We started from a nanobody of 123 residues, modelled against aminodeoxychorismate/anthranilate synthase component II from Flavobacteriales.

The target sequence: MSKLIIIDNYDSFTYNLVHYLEPYCKELLVFRNDRILHNKISNNHKILLSPGPGLPSDNEELLKVIDKYYLTNNILGVCLGFQAIGEYFGASLFNLQKVRHGIQTKLQVLNHEILFKDLPQNFLIGHYHSWIIKNLPNFFVVSAVDYENNVMAFKHKDLNIYGIQFHPESILTENGQQILKNWIKS

The starting nanobody: QVQLQESGGGLVQAGGSLRLSCAASGQTSSINAMGWFRQAPGKEREFVALIFIKGDKIYYADSVQGRFTISRDNAETTVYLQMNSLKPEDTAVYYCAALLSLGGGGSPFGWYWGQGTQVTVSS

Structure prediction before any mutation:
């Protein structure tokens, strides 16, 4: 059973993430990104960075969390959290010409390790974003892409750092609960 | 505010060497990472080399591994890129970049960029 910290970026979906992950946790703590009790976070915790409004630049506390814990903790970033990890490690953000609000696209899995263990190579995912990352440094593996070859998931080659751009907690995402289960049991 | 000043760019023949320098000045209370990115005409900016100071980790792009060496002056906030065995495909504007936090409620935690220095490698 895992110990989990969720950094909540004022996201309306955080409760869904708690609901899906709680069965696998002997401890689950939720901190708002402006009220983090660092003295309650140990090397044994996994850390989930939630979705949320705005860009990583609007949420500098996320970058500070990554900076503080990336060497010692297993971290998963979702949507905004994905973008914050990308930006922390030198990737760029690019605004999409067409905003993706509550739509499904087909995901292509390129690497099944950890996040996509035992999942199909292709399945539908739910999107709630207008930004993607580009120029992901080569010390990350691109784990999945969408139909336009935009990075939708990555993992760090040497550290336990993961990101997914889509929303595994959304009803629009096939296999979303299994992705979260694969990560929390890793 | 922080400023990043690159120097050392120029024209060099293939097989030659250049050494780039980047000095950080201003309100630099903490630098967490520094390094180099480049952008060739008509291409997107790409990662070249980064030092993540907290973890003592150095990363290089595959295209420059073994030819370029990044280093940092421990006494100053300066990072260097020694570029050996230069190829025409290394021609680009090279940008210094630093990931830092400004003390005392200054500018936000994030990446700060220099204006770039041109490197041109002729065949």

Numbering runs sequentially along each chain, not by an antibody scheme. Every structure and outcome here was computed, and none was measured in a lab.

The nanobody lay across target helices and their neighbouring loops. Its CDR3 residues L99 and F109 and CDR2 residue F52 met the target's Y88, while L50, Y59 and framework F47 gathered around the target's F139. Framework residues R45, Y60 and D62 added hydrogen bonds. A script chose the substitutions, and each mutant was built on, and compared with, the best design so far, which I'll call the reference.

The first mutant combined G55A in CDR2, where glycine grazed the target's Y70 and L71, with L99P, where leucine rested on Y88. Relative to the reference, predicted binding deteriorated sharply. No reliable pose emerged. Proline may have distorted CDR3, though the pair cannot be separated.

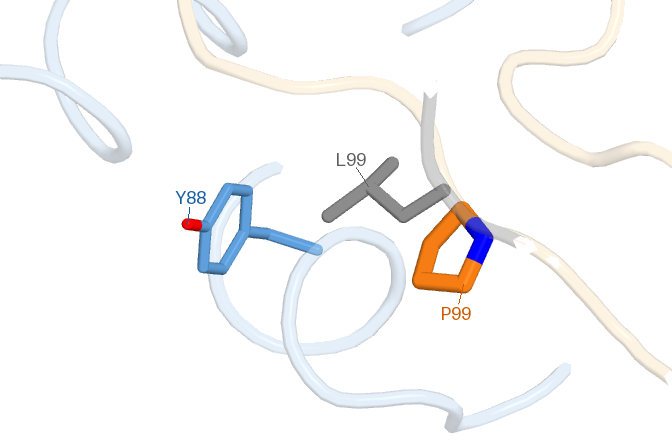
L99P beside target Y88, overlaid on the reference pose, with the old side chain gray, the new one orange and the target blue. Throughout, dashed lines are the polar contacts of just the one model drawn; the text goes by what most predictions agree on, which may be fewer bonds.

Next came F52P and L99R. The phenylalanine had touched the target's Y88 and F89, and the leucine Y88. With these made, the nanobody was expected to bind far worse, and could not be placed with confidence. Losing greasy side chains from an aromatic patch was a plausible cause.

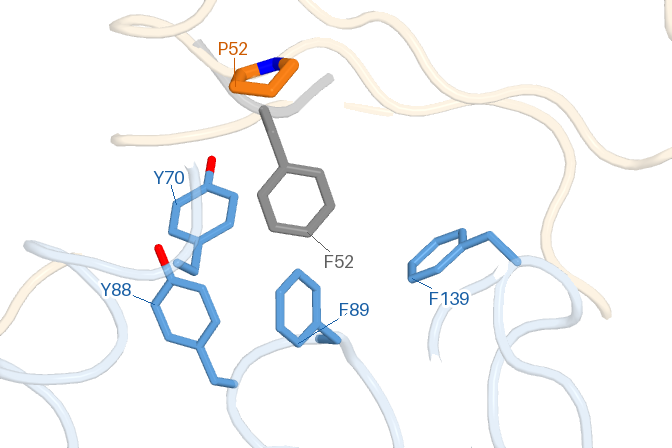
F52P with target Y70, Y88, F89 and F139.

Then we had M34T, at a CDR1 position without steady target contact, and K54R, where the CDR2 lysine hydrogen-bonded to the backbone of target D67 and K68. For this pair, predicted binding was higher. R54 kept the backbone bond to D67, added a salt bridge to it and lay against L71, while the binder's E44 gained a hydrogen bond to target N135. Arginine's broad, charged tip probably suited the aspartate, although T34 may have helped indirectly. This became the reference.

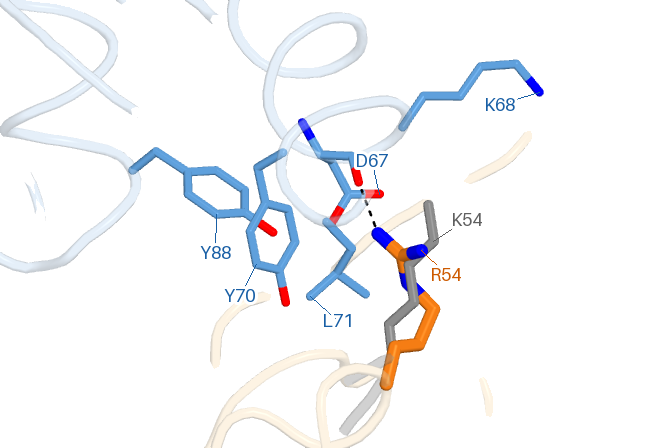
K54R with target D67, K68, Y70, L71 and Y88.

The following mutant carried L50I, F52K and S101K. L50 had leaned on the target's F139, F52 on Y88, F89 and F139, and S101 in CDR3 had brushed D67. Modelled binding fell far below the reference, with no trustworthy pose. Putting a charge among aromatic rings at position 52 seemed the likeliest problem.

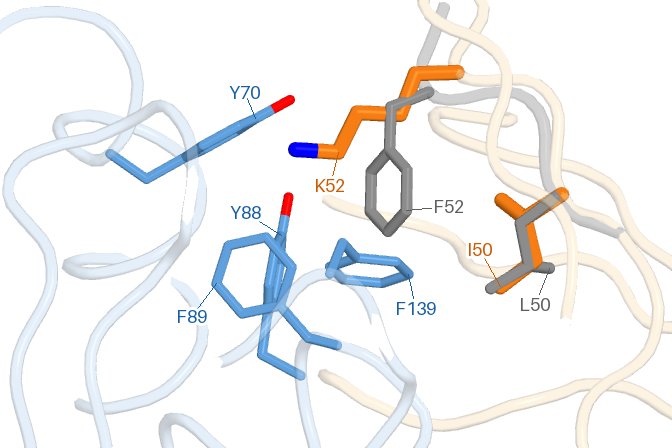
F52K and L50I, overlaid on the reference pose, with target Y70, Y88, F89 and F139.

K57W replaced a CDR2 lysine that had no lasting contact, and S101G removed the serine side chain near target D67. With both in place, the nanobody was predicted to bind much worse. No convincing arrangement was found, and the slight contacts of the old residues did not explain why.

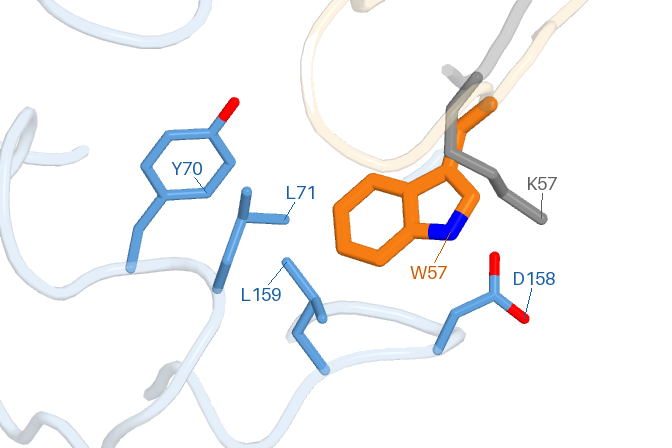
K57W with target Y70, L71, D158 and L159.

S101G appeared again with L50F and G55I, changing the leucine on target F139 and the glycine near Y70 and L71. For this trio, computed binding was much lower. I55 reached the target's L159 and G101 still skimmed D67, but F50 had no steady contact. Despite some gains elsewhere, the binder's R54 lost its backbone bond to D67, and D62 its bond to N138. Perhaps the larger ring fitted poorly and shifted the interface.

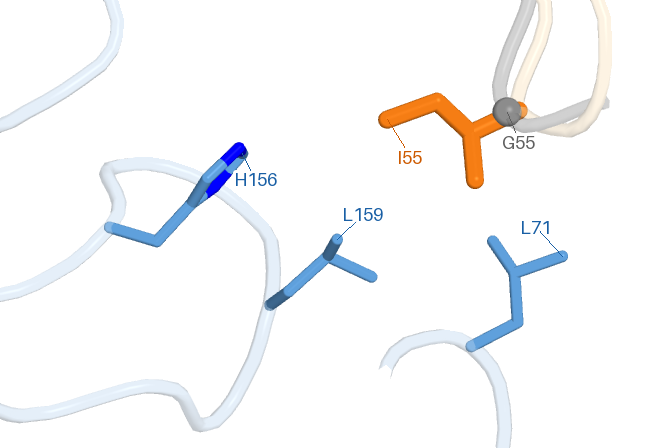
G55I with target L71, H156 and L159, the old binder overlaid on the new pose.

We then saw L50W and S101V, again at the positions facing target F139 and D67. Against the reference, predicted binding dropped steeply, and no dependable pose remained. Tryptophan may have been too bulky beside F139, though valine could have contributed.

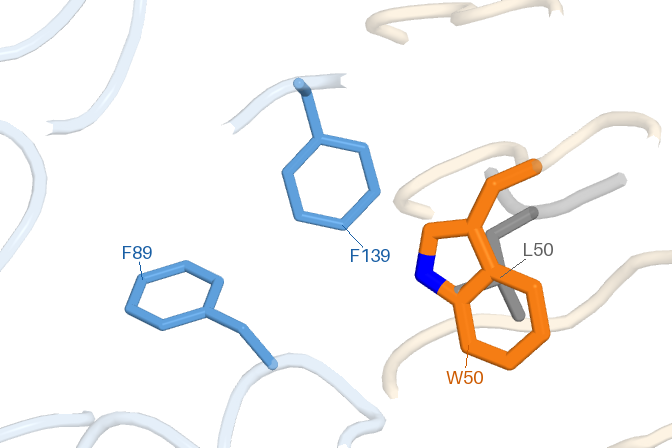
L50W with target F89 and F139.

L50E came with R54P, replacing the leucine on target F139 and the arginine that held D67 and touched L71. So altered, the nanobody was expected to bind far less well. Its placement was uncertain. Glutamate is a poor partner for a nonpolar ring, and proline cannot form a salt bridge, so either could have been responsible.

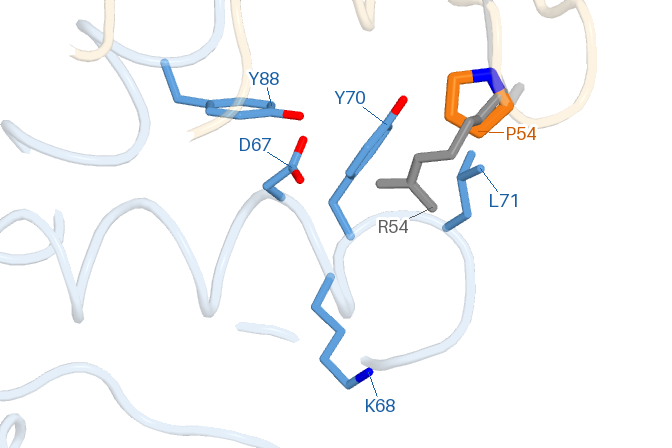
R54P with target D67, K68, Y70, L71 and Y88.

Another mutant combined R54W, K57H and L99W. The arginine had paired with target D67, the lysine had no regular partner, and the leucine had met Y88. Here, predicted binding was far lower, without a credible pose. Losing the charge opposite D67 while adding large rings probably disturbed the fit.

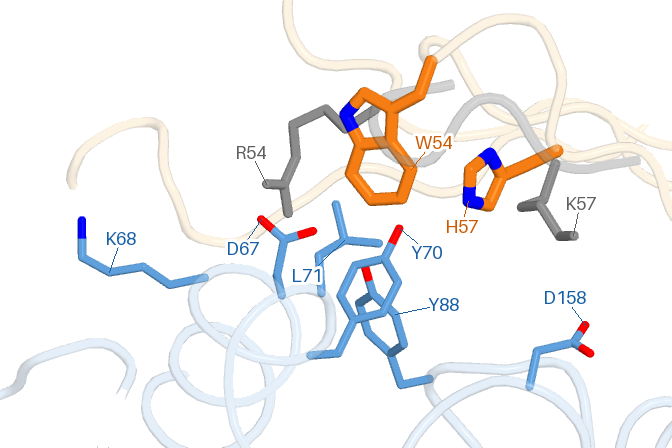
R54W and K57H, overlaid on the reference pose, with target D67, K68, Y70, L71, Y88 and D158.

F52L, L99I and S101T changed the residues on the target's aromatic patch around Y88 and the serine beside D67. Compared with the reference, modelled binding deteriorated badly, and the nanobody found no settled position. These were chemically mild substitutions, which suggested that shape mattered as well as greasiness.

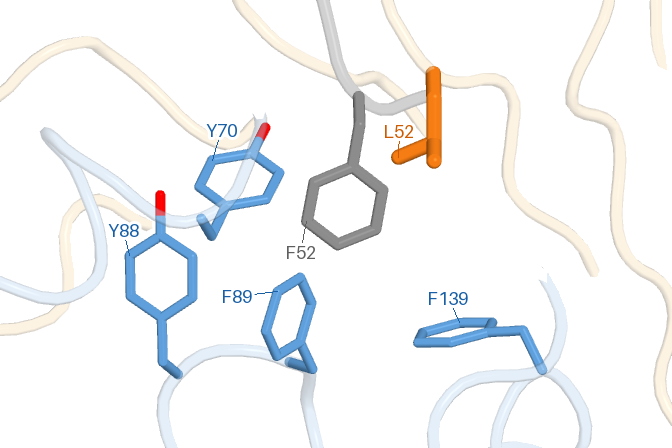
F52L with target Y70, Y88, F89 and F139.

K57H returned with Y59L, pairing the lysine that lacked a partner with the CDR2 tyrosine on target F139. With these made, the nanobody was predicted to bind much worse. H57 touched L71, L59 still met F139, and the binder's D62 gained a salt bridge to K157. However, framework E44 lost its links to target K134 and N135, and R45 its bond to N135. That rearranged edge may have cost more than the new contacts supplied.

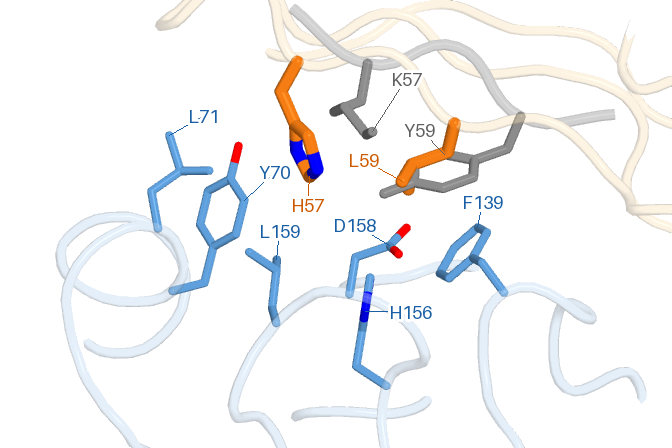
Y59L and K57H with target Y70, L71, F139, H156, D158 and L159.

Next were R54K, S101K and W111L. Both R54 and S101 had faced target D67, while W111 in CDR3 had covered G90 and hydrogen-bonded to the backbone of E87. For these, computed binding was much lower, with no reliable pose. Lysine at 54 had been compatible with the starting pose, so suspicion fell more on K101 and on L111, whose side chain cannot donate a hydrogen bond.

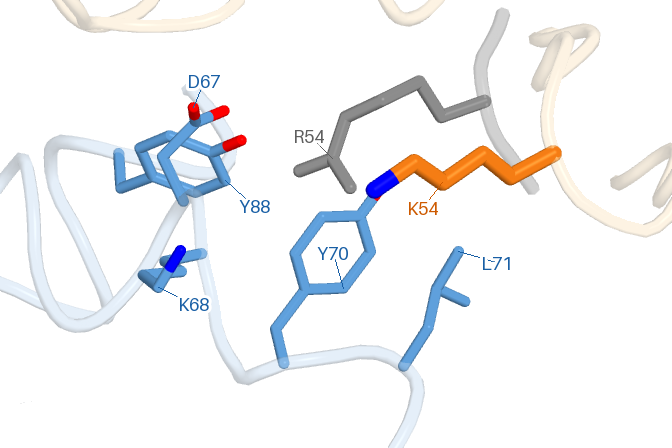
R54K with target D67, K68, Y70, L71 and Y88.

G55L and S101N replaced the glycine that grazed target Y70 and L71 and the serine that grazed D67. Relative to the reference, predicted binding improved. L55 nestled against Y70, L71 and L159, whereas N101 made no steady contact. The binder's Y59 gained a hydrogen bond to D158, and W111 one to the backbone of Y88, although E44 lost its salt bridge. Leucine plausibly filled a nonpolar space; alanine and isoleucine had each come with other changes, so they offered no clean comparison. This mutant became the reference.

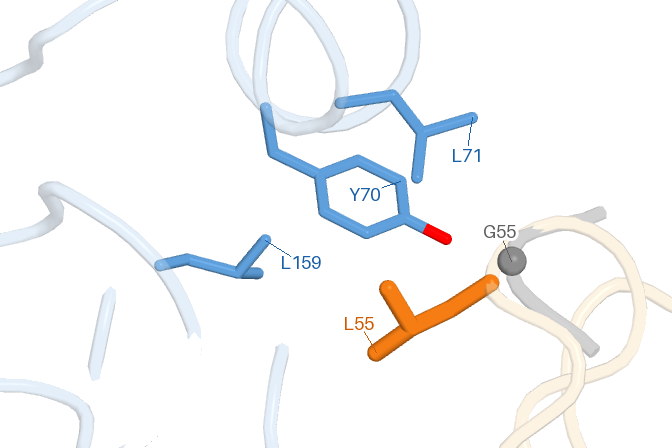
G55L with target Y70, L71 and L159.

Then came L99F, N101S and F109I, all in CDR3. L99 had rested on target Y88, and N101 had no partner. F109 had touched E60, L63, K64, D67 and Y88, with a backbone hydrogen bond to E60. With these made, the nanobody was expected to bind better. F99 met Y88, the restored S101 hydrogen-bonded to D67, and I109 stayed on the helix while giving up Y88 and the backbone bond. In CDR1, N32 switched its hydrogen bonding from D67 to Y70 and Y88. A smaller residue at 109 may have made room for a ring at 99, but no substitution was isolated. All were carried forward.

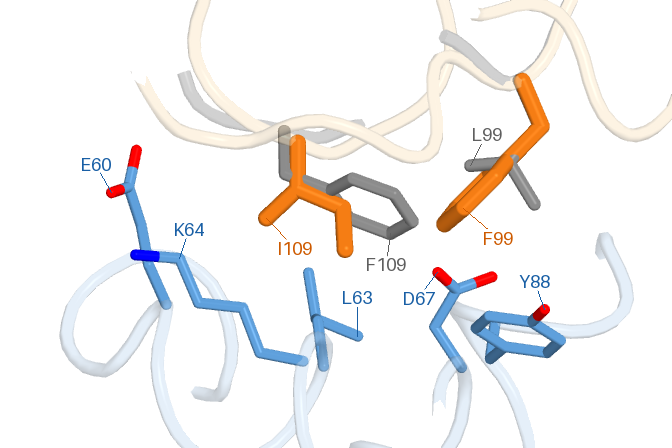
F109I and L99F with target E60, L63, K64, D67 and Y88.

T34R and F99K changed a threonine without steady target contact and the ring on Y88. For this pair, predicted binding was lower. R34 found no partner, and K99 still lay on Y88. The binder's K57 gained a salt bridge to D158 and W111 touched F89, but N32 lost its bond to Y88. Lysine was probably a poorer match for tyrosine, though R34 might have disturbed the nanobody itself. The reference stood.

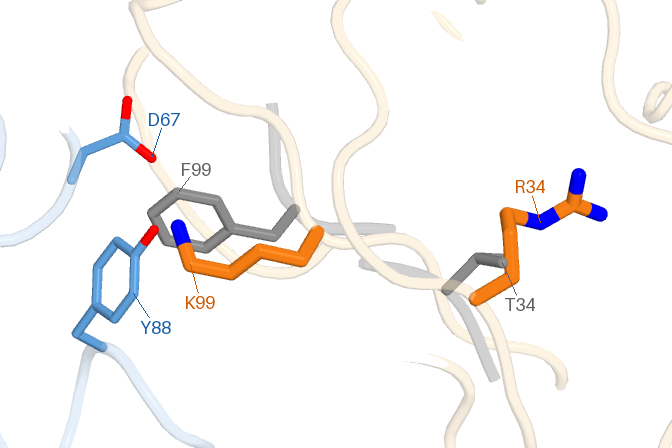
F99K and T34R with target D67 and Y88.

The best design overall therefore carried M34T, K54R, G55L, L99F and F109I, with serine back at 101. It had a confidently modelled interface and was predicted to bind far better than the start.

Its sequence: QVQLQESGGGLVQAGGSLRLSCAASGQTSSINATGWFRQAPGKEREFVALIFIRLDKIYYADSVQGRFTISRDNAETTVYLQMNSLKPEDTAVYYCAAFLSLGGGGSPIGWYWGQGTQVTVSS

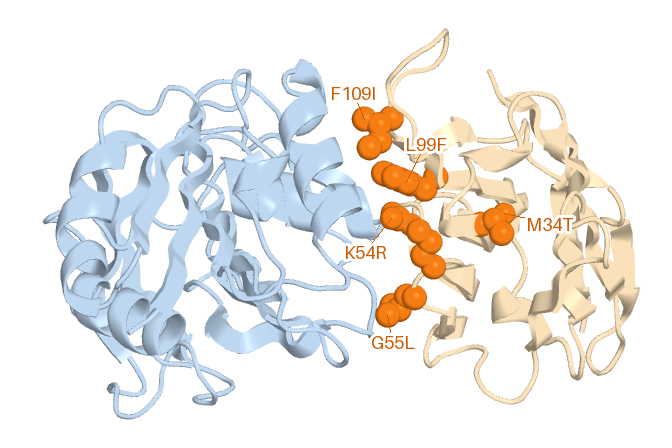
The final complex, with the target pale blue, the binder pale orange and side chains that differ from the start as orange spheres.

So what did this target want? The predictions favored nonpolar cover for its aromatic residues: binder F99 on Y88, F52 on F89 and F139, and F47, L50 and Y59 around F139. They favored leucine at 55 against target L71 and L159, and isoleucine at 109 along the helix from E60 to D67, at least alongside F99. The target's D67 was best served by arginine at 54 and serine at 101. W111 bonded to the backbone of target E87 and Y88, N32 to Y70 and Y88, and the framework to N135 and N138.

The predictions disfavored mutants with prolines in these loops, charges facing the aromatic patch, or replacements for L50, F52 or W111. Because the substitutions always came in groups, those preferences were firmer for the combinations than for any single residue.